The target is L-rhamnose 1-epimerase: MQRVCFVLQLRPERMDEYLTAHEQVWPEMLEALSEAGWHNYSLFVRESDGLVVGYLETDDFASAQKRMAETDVNARWQANMAEFFVSDGSNPDQLMTPLFEYFHLA

The starting design is a 69-residue minibinder: MSELDRMTDEFVERIRRRFGPEMAEIARGQLERVRRKVPDLTPEKLQPVQMFVKMMARMEMMAKRRASQ

The site includes a hydrophobic patch on the target's strands (V4, F6, L8, M96, P98), helical stretches from F61 to F85, and the acidic side chains of D72 and D93. The binder's third helix makes most of the starting contacts, helped by its second. All structures and outcomes here are computed predictions, not measurements. The starting design serves as the current lead until a variant replaces it.

Problem 1. Binder R18 forms a salt bridge with target D93. L41 grazes target A79, P48 meets target A82, and A63 contacts target Q2 and F61. Is R18D+L41Q+P48D+A63F predicted to make the binder stickier?

Solution. No, about equally sticky, so the lead stays. F63 reaches target V4 and D48 hydrogen-bonds to target S87, but the salt bridge and binder Q47's bonds to S87 disappear. Gains and losses may cancel.

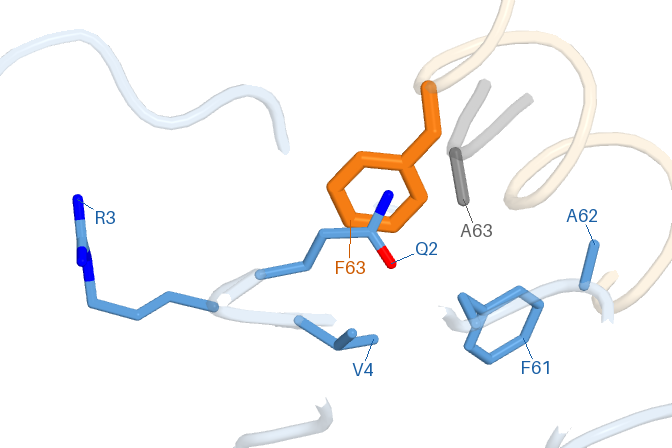
A63F near target Q2, V4 and F61, with the old side chain gray, the new one orange and target residues blue. Here and below, any dashes link polar atoms that lie close in one sampled model; the text goes by what most predictions agree on, which may be fewer bonds.

Problem 2. Binder M55 lies against target F6, L8, M96, T97 and P98. Would M55S change predicted binding?

Solution. Yes, it binds more weakly, and the mutation is dropped. The complex cannot be modelled reliably, but small, polar serine probably leaves this hydrophobic patch poorly covered.

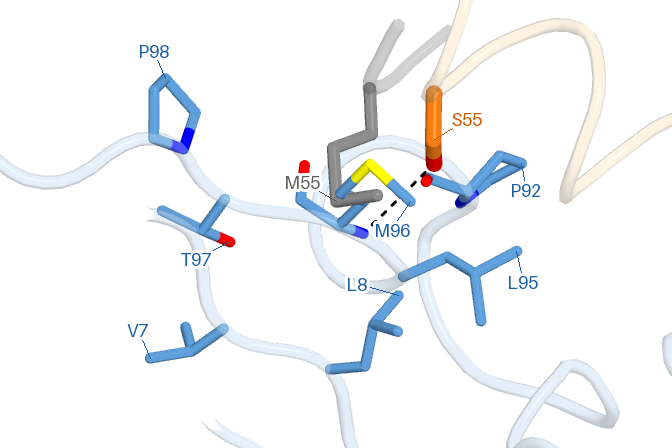
M55S near target L8, M96 and P98.

Problem 3. Binder M59 rests on target V4, F6, F61 and P98, and K64 on target A62. How would binding shift with M59W+K64L?

Solution. It is predicted to weaken, and the lead stays. The placement is too uncertain to read contacts from. Tryptophan may be too bulky here, though the mutations are not tested separately.

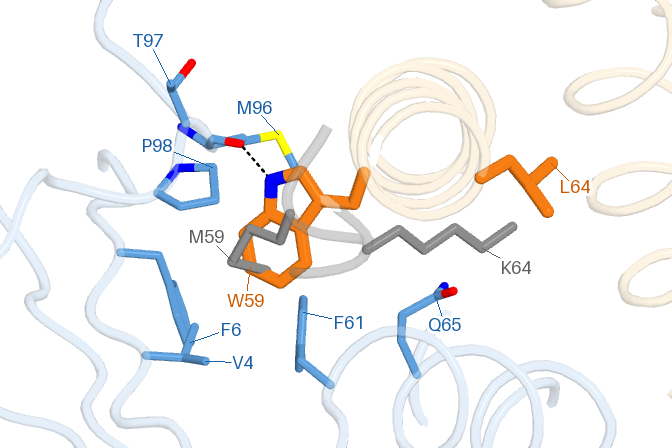
M59W+K64L near target F6, F61 and Q65.

Problem 4. Binder I26, in the second helix, has no lasting target contact. Does predicted binding get worse or better with I26V?

Solution. Better, and this becomes the current lead. Valine makes no lasting contact either. Binder Q30 gains hydrogen bonds to target Q65 and Q78, while binder R58 and A63 lose theirs. The smaller side chain may let the helices settle differently.

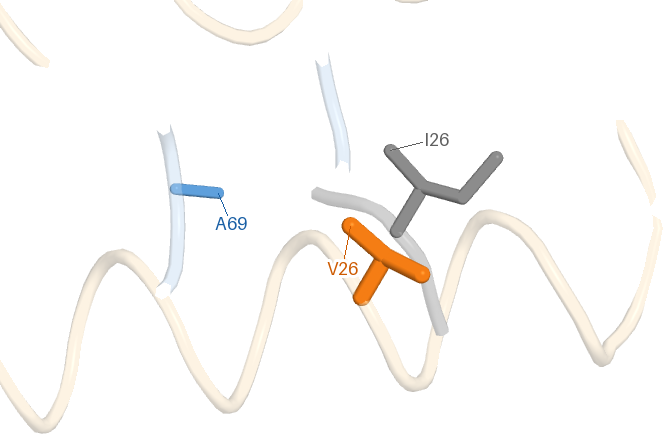
I26V near target A69, with the old binder laid onto the new pose.

Problem 5. Binder K37 forms a salt bridge with target D72, and E60 touches target F61 and A62. Describe how K37V+E60S is expected to bind compared with the current lead.

Solution. More tightly, and both mutations are kept. V37 gives up the salt bridge but nestles against target D72, A75 and R76, while S60 still meets A62. Compact side chains may suit these helical surfaces better than long, charged ones.

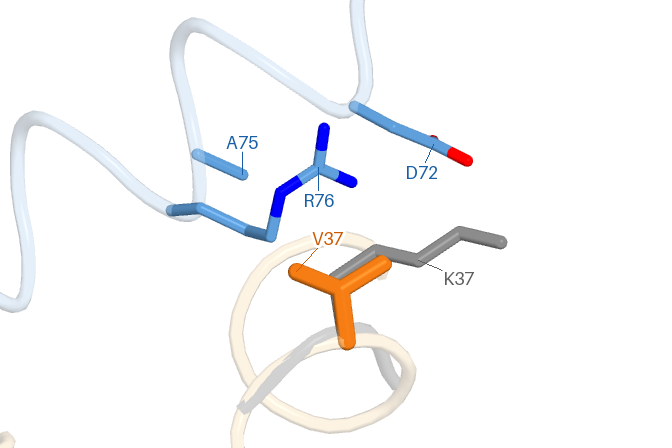
K37V near target D72, A75 and R76.

Problem 6. Binder P48 sits against target A82, and K54 pairs with target D93. Is P48G+K54Y predicted to be worse at binding?

Solution. No, it is better, and becomes the lead. Y54 lies against target P92 and hydrogen-bonds to D93, so tyrosine plausibly offers both a broad surface and a polar partner. G48 makes little contact, but replacing proline may also help, as nearby binder M51 and F52 gain target L95 and M81.

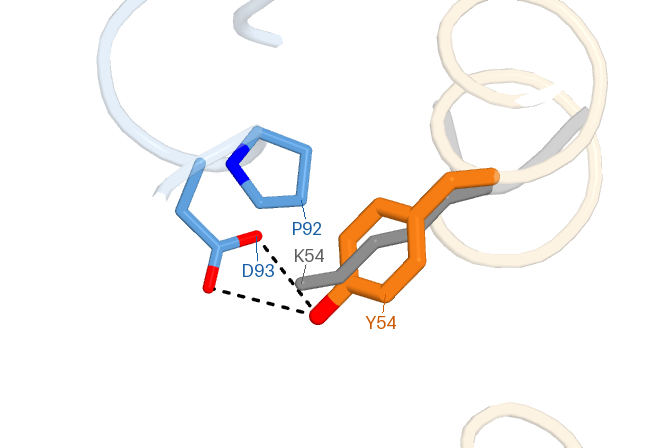
K54Y near target P92 and D93.

Problem 7. Binder Q30 hydrogen-bonds to target Q65 and Q78. R33 bonds to target E70's backbone and forms a salt bridge with D72. Is Q30E+R33F predicted to make the binder stickier?

Solution. No, far less sticky, and both are discarded. F33 covers similar ground without either polar link, and E30 loses target Q65. Removing a positive charge and adding a negative one probably suits this acidic stretch poorly.

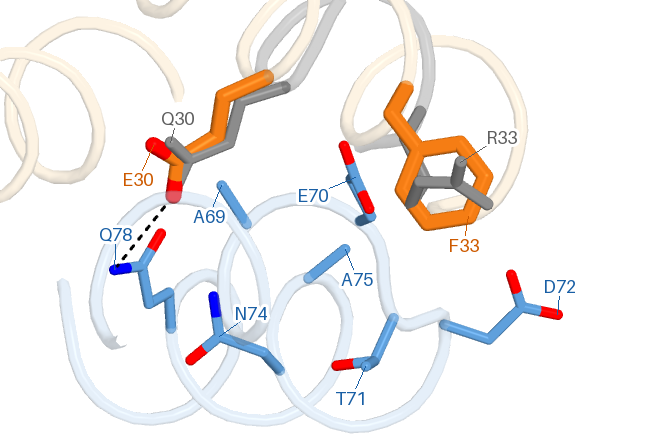
Q30E+R33F near target E70, D72 and Q78.

Problem 8. Binder V49 touches target A79, and M59 meets target F6, F61 and P98. Would V49M+M59R change predicted binding?

Solution. Yes, it binds much more weakly, so the lead stays. M49 shifts to target Q78, while R59 trades target F6 for V4. Placing a charge among hydrophobic side chains is a likely cost, though M49 may contribute.

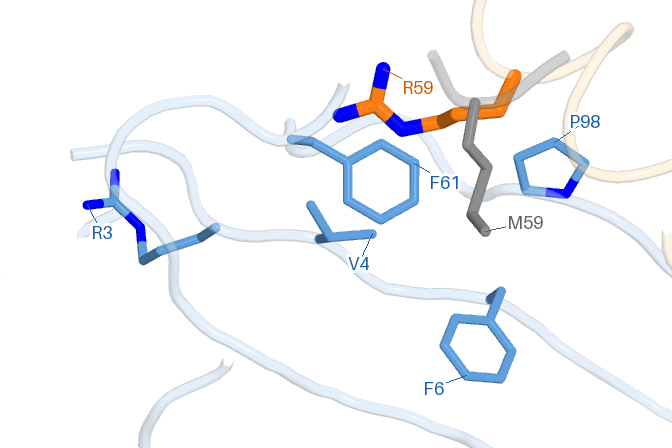
M59R near target V4, F6, F61 and P98.

Problem 9. Binder V38 touches target A79, Q47 bonds to target D88's backbone, R58 forms a salt bridge with target D93, and K64 meets target A62. How would binding shift with V38L+Q47K+R58I+K64A?

Solution. It is predicted to weaken greatly, and none is kept. L38 still meets target A79, but the other listed contacts vanish, as does binder Y54's hold on target D93. The accumulated polar losses may be responsible.

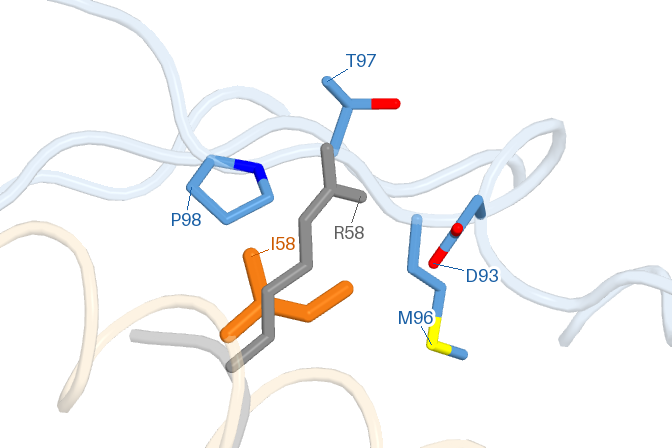
R58I near target D93 and P98.

Problem 10. Binder M59 still contacts target F6, F61 and P98. Does predicted binding get worse or better with M59Y?

Solution. Worse, so methionine stays. Tyrosine keeps those neighbors and adds target V4, so lost contact is not the explanation. A rigid ring may fit less comfortably than methionine's flexible chain.

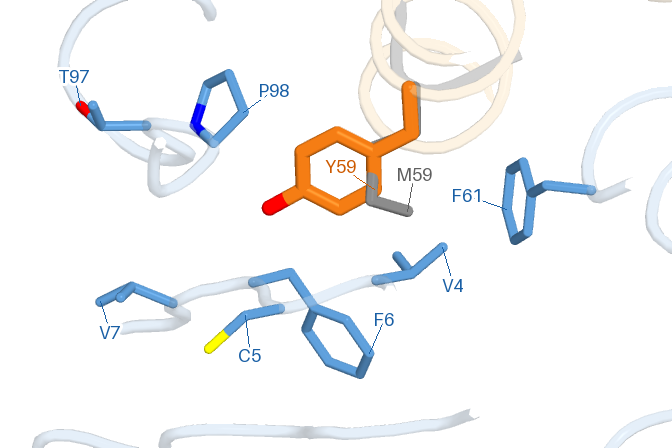
M59Y near target V4, F6, F61 and P98.

Problem 11. Binder M59 occupies that same patch, and R66 only brushes target R3. Describe how M59F+R66S is expected to bind compared with the current lead.

Solution. More weakly, and the pair is dropped. F59 keeps methionine's neighbors and adds target T97, while S66 makes no lasting contact. Phenylalanine lacks tyrosine's hydroxyl, which points to ring shape as the difficulty, although R66S clouds the comparison.

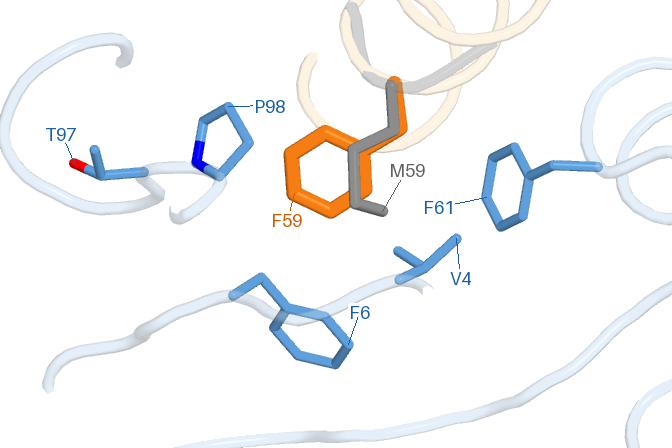
M59F near target F6, F61 and T97.

Problem 12. Binder R58 pairs with target D93 and touches P98, while S60 meets target A62. Is R58L+S60Y predicted to be worse at binding?

Solution. Yes, worse, and the lead stays. L58 retains only target P98, Y60 finds no new partner, and binder K64 loses target A62. The missing salt bridge or the added bulk could be responsible.

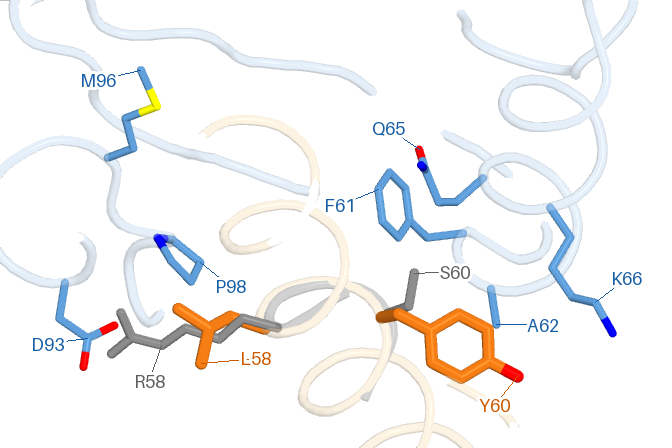
R58L+S60Y near target A62, D93 and P98.

Problem 13. Binder F52 touches target Q78, M81, A82, F85 and M96. R58 pairs with target D93, K64 meets target A62, and R66 skims target R3. Is F52Q+R58S+K64L+R66Q predicted to make the binder stickier?

Solution. Yes, stickier, and all are carried forward. Q52 hydrogen-bonds to target Q78's backbone while staying against F85, perhaps compensating for the lost ring. L64 keeps target A62, and S58 and Q66 make only light contact. No single mutation can be credited, but the R58 salt bridge appears dispensable here.

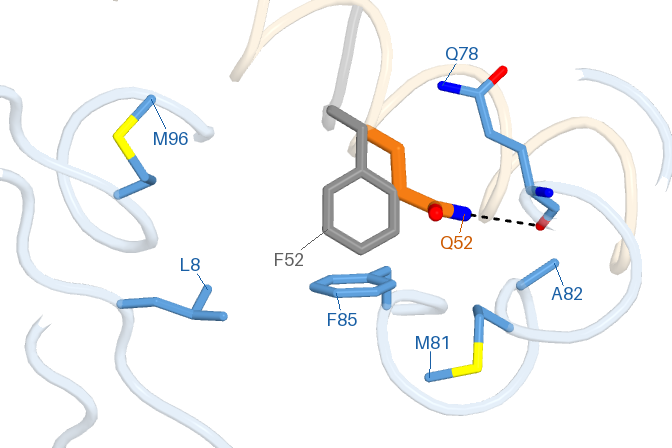
F52Q near target Q78, M81 and F85.

Problem 14. Binder Q30 touches target A69 and hydrogen-bonds to Q78, while A57 has no lasting contact. Would Q30G+A57S change predicted binding?

Solution. Yes, it binds more strongly and becomes the lead. G30 hardly reaches the target, but binder S57 and S60 both hydrogen-bond to target Q65, and binder Q66 engages target F100 and E101's backbone. Removing glutamine may make room for the serines to approach.

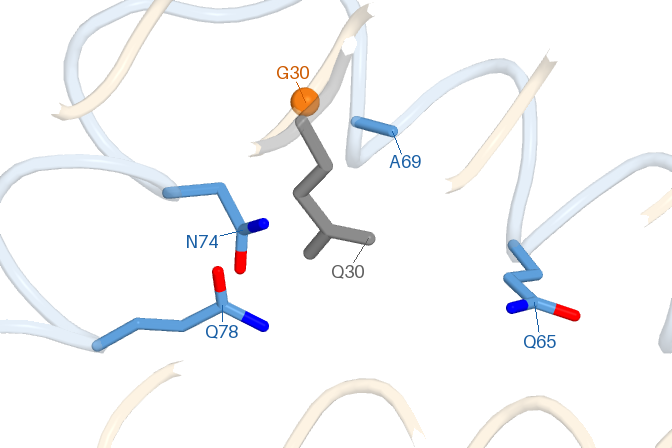
Q30G near target Q65, A69 and Q78.

Problem 15. Binder M55 now rests on target F85, L95 and M96, and the terminal Q69 grazes target F100. How would binding shift with M55L+Q69I?

Solution. It is predicted to weaken sharply, and both are dropped. L55 keeps target M96 but exchanges F85 and L95 for F6 and T97, while I69 makes no lasting contact. Branched leucine may lack methionine's reach, suggesting that hydrophobicity alone is not enough.

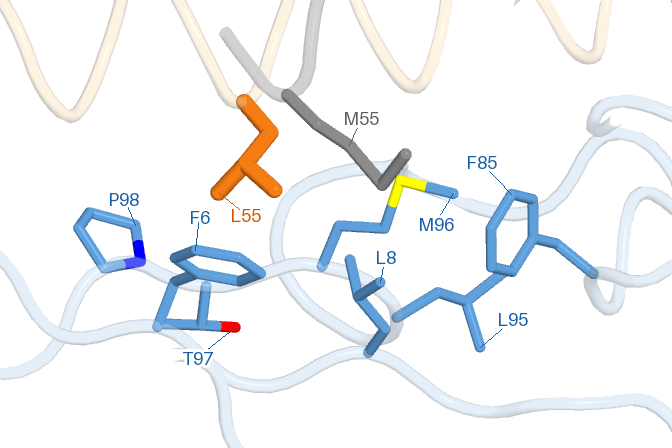
M55L near target F6, F85, L95 and M96.

Problem 16. Binder R33 bonds to target E70's backbone and pairs with D72, which binder V37 also touches. Does predicted binding get worse or better with R33W+V37K?

Solution. Much worse, so the lead stays. W33 bonds to target T71's backbone, but neither it nor K37 forms a salt bridge with D72. As in step 7, an aromatic ring seems a poor substitute for this arginine, though both steps include another mutation.

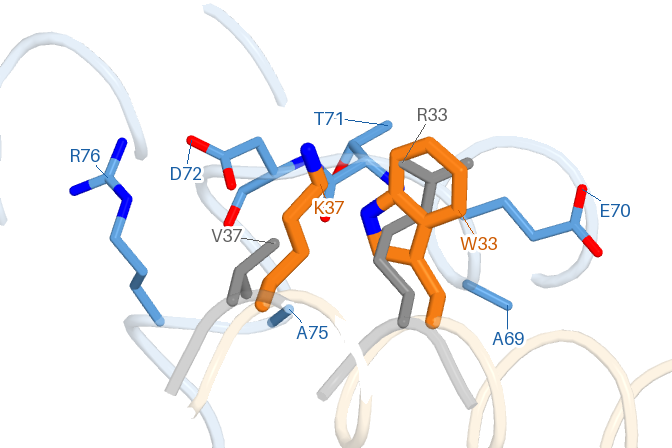
R33W+V37K near target E70, T71 and D72.

Problem 17. Binder E44 lies against target V86. Describe how E44N is expected to bind compared with the current lead.

Solution. About as the lead does, so it is not adopted. N44 keeps the contact, which probably does not depend on charge.

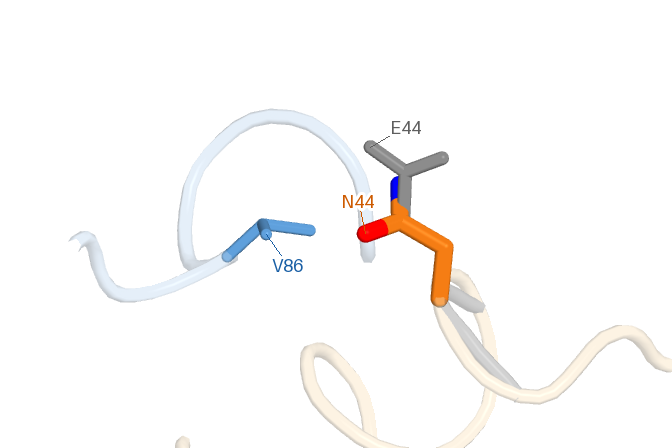
E44N near target V86.

Problem 18. Binder R18 forms a salt bridge with target D93, and V49 touches target Q78 and A79. Is R18H+V49N predicted to be worse at binding?

Solution. Yes, far worse, and neither is kept. H18 loses target D93, though binder R14 takes over the salt bridge. N49 bonds to the backbone of target A75 and A79, while binder Q47 and Q52 lose their bonds to the target backbone. Since step 1 tolerates losing R18, polar asparagine at 49 is a plausible but unproven cause.

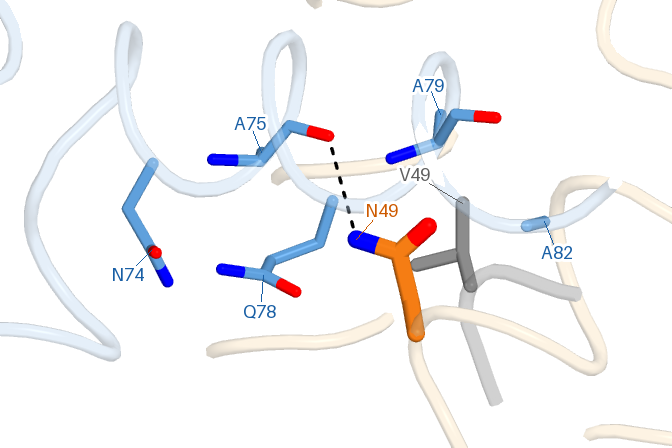
V49N near target A75, Q78 and A79.

The best design overall comes from step 14 and carries I26V+Q30G+K37V+P48G+F52Q+K54Y+A57S+R58S+E60S+K64L+R66Q. It is predicted to bind far better than the start, with a confidently modelled interface: MSELDRMTDEFVERIRRRFGPEMAEVARGGLERVRRVVPDLTPEKLQGVQMQVYMMSSMSMMALRQASQ

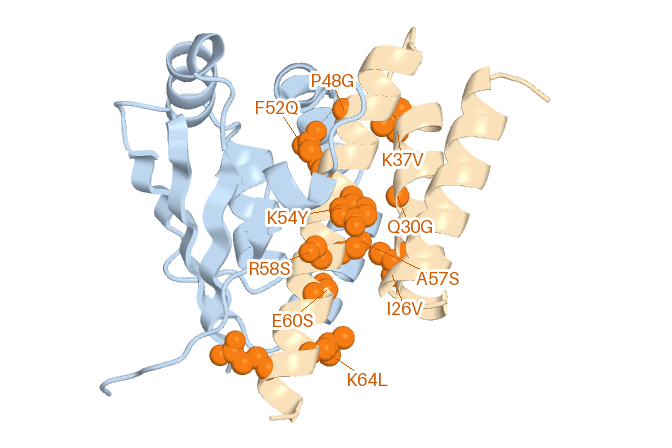
The final complex, with the target pale blue, the binder pale orange and side chains that differ from the start as orange spheres.

For this target, the predictions favor a flexible, hydrophobic center on the binder's third helix. Binder M55 covers target F85, L95 and M96, and M59 covers target F6, F61 and M96, flanked by binder M51 and M56. Every variant replacing M55 or M59 is predicted to bind worse, with M55S and M59Y giving the cleanest evidence.

Around that center, the predictions favor well-placed polar groups: binder R33 at target E70 and D72, Y54 at target P92 and D93, Q52 at target Q78's backbone, and small serines at 57 and 60 facing target Q65. Valine appears to suit binder positions 26, 37 and 49. Most of these preferences rest on combined mutations and are less certain.

The predictions argue against serine or leucine at binder position 55, rings or arginine at 59, and aromatic replacements for R33. They also give no reason to preserve every salt bridge, since designs improve while losing those of binder K37, K54 and R58.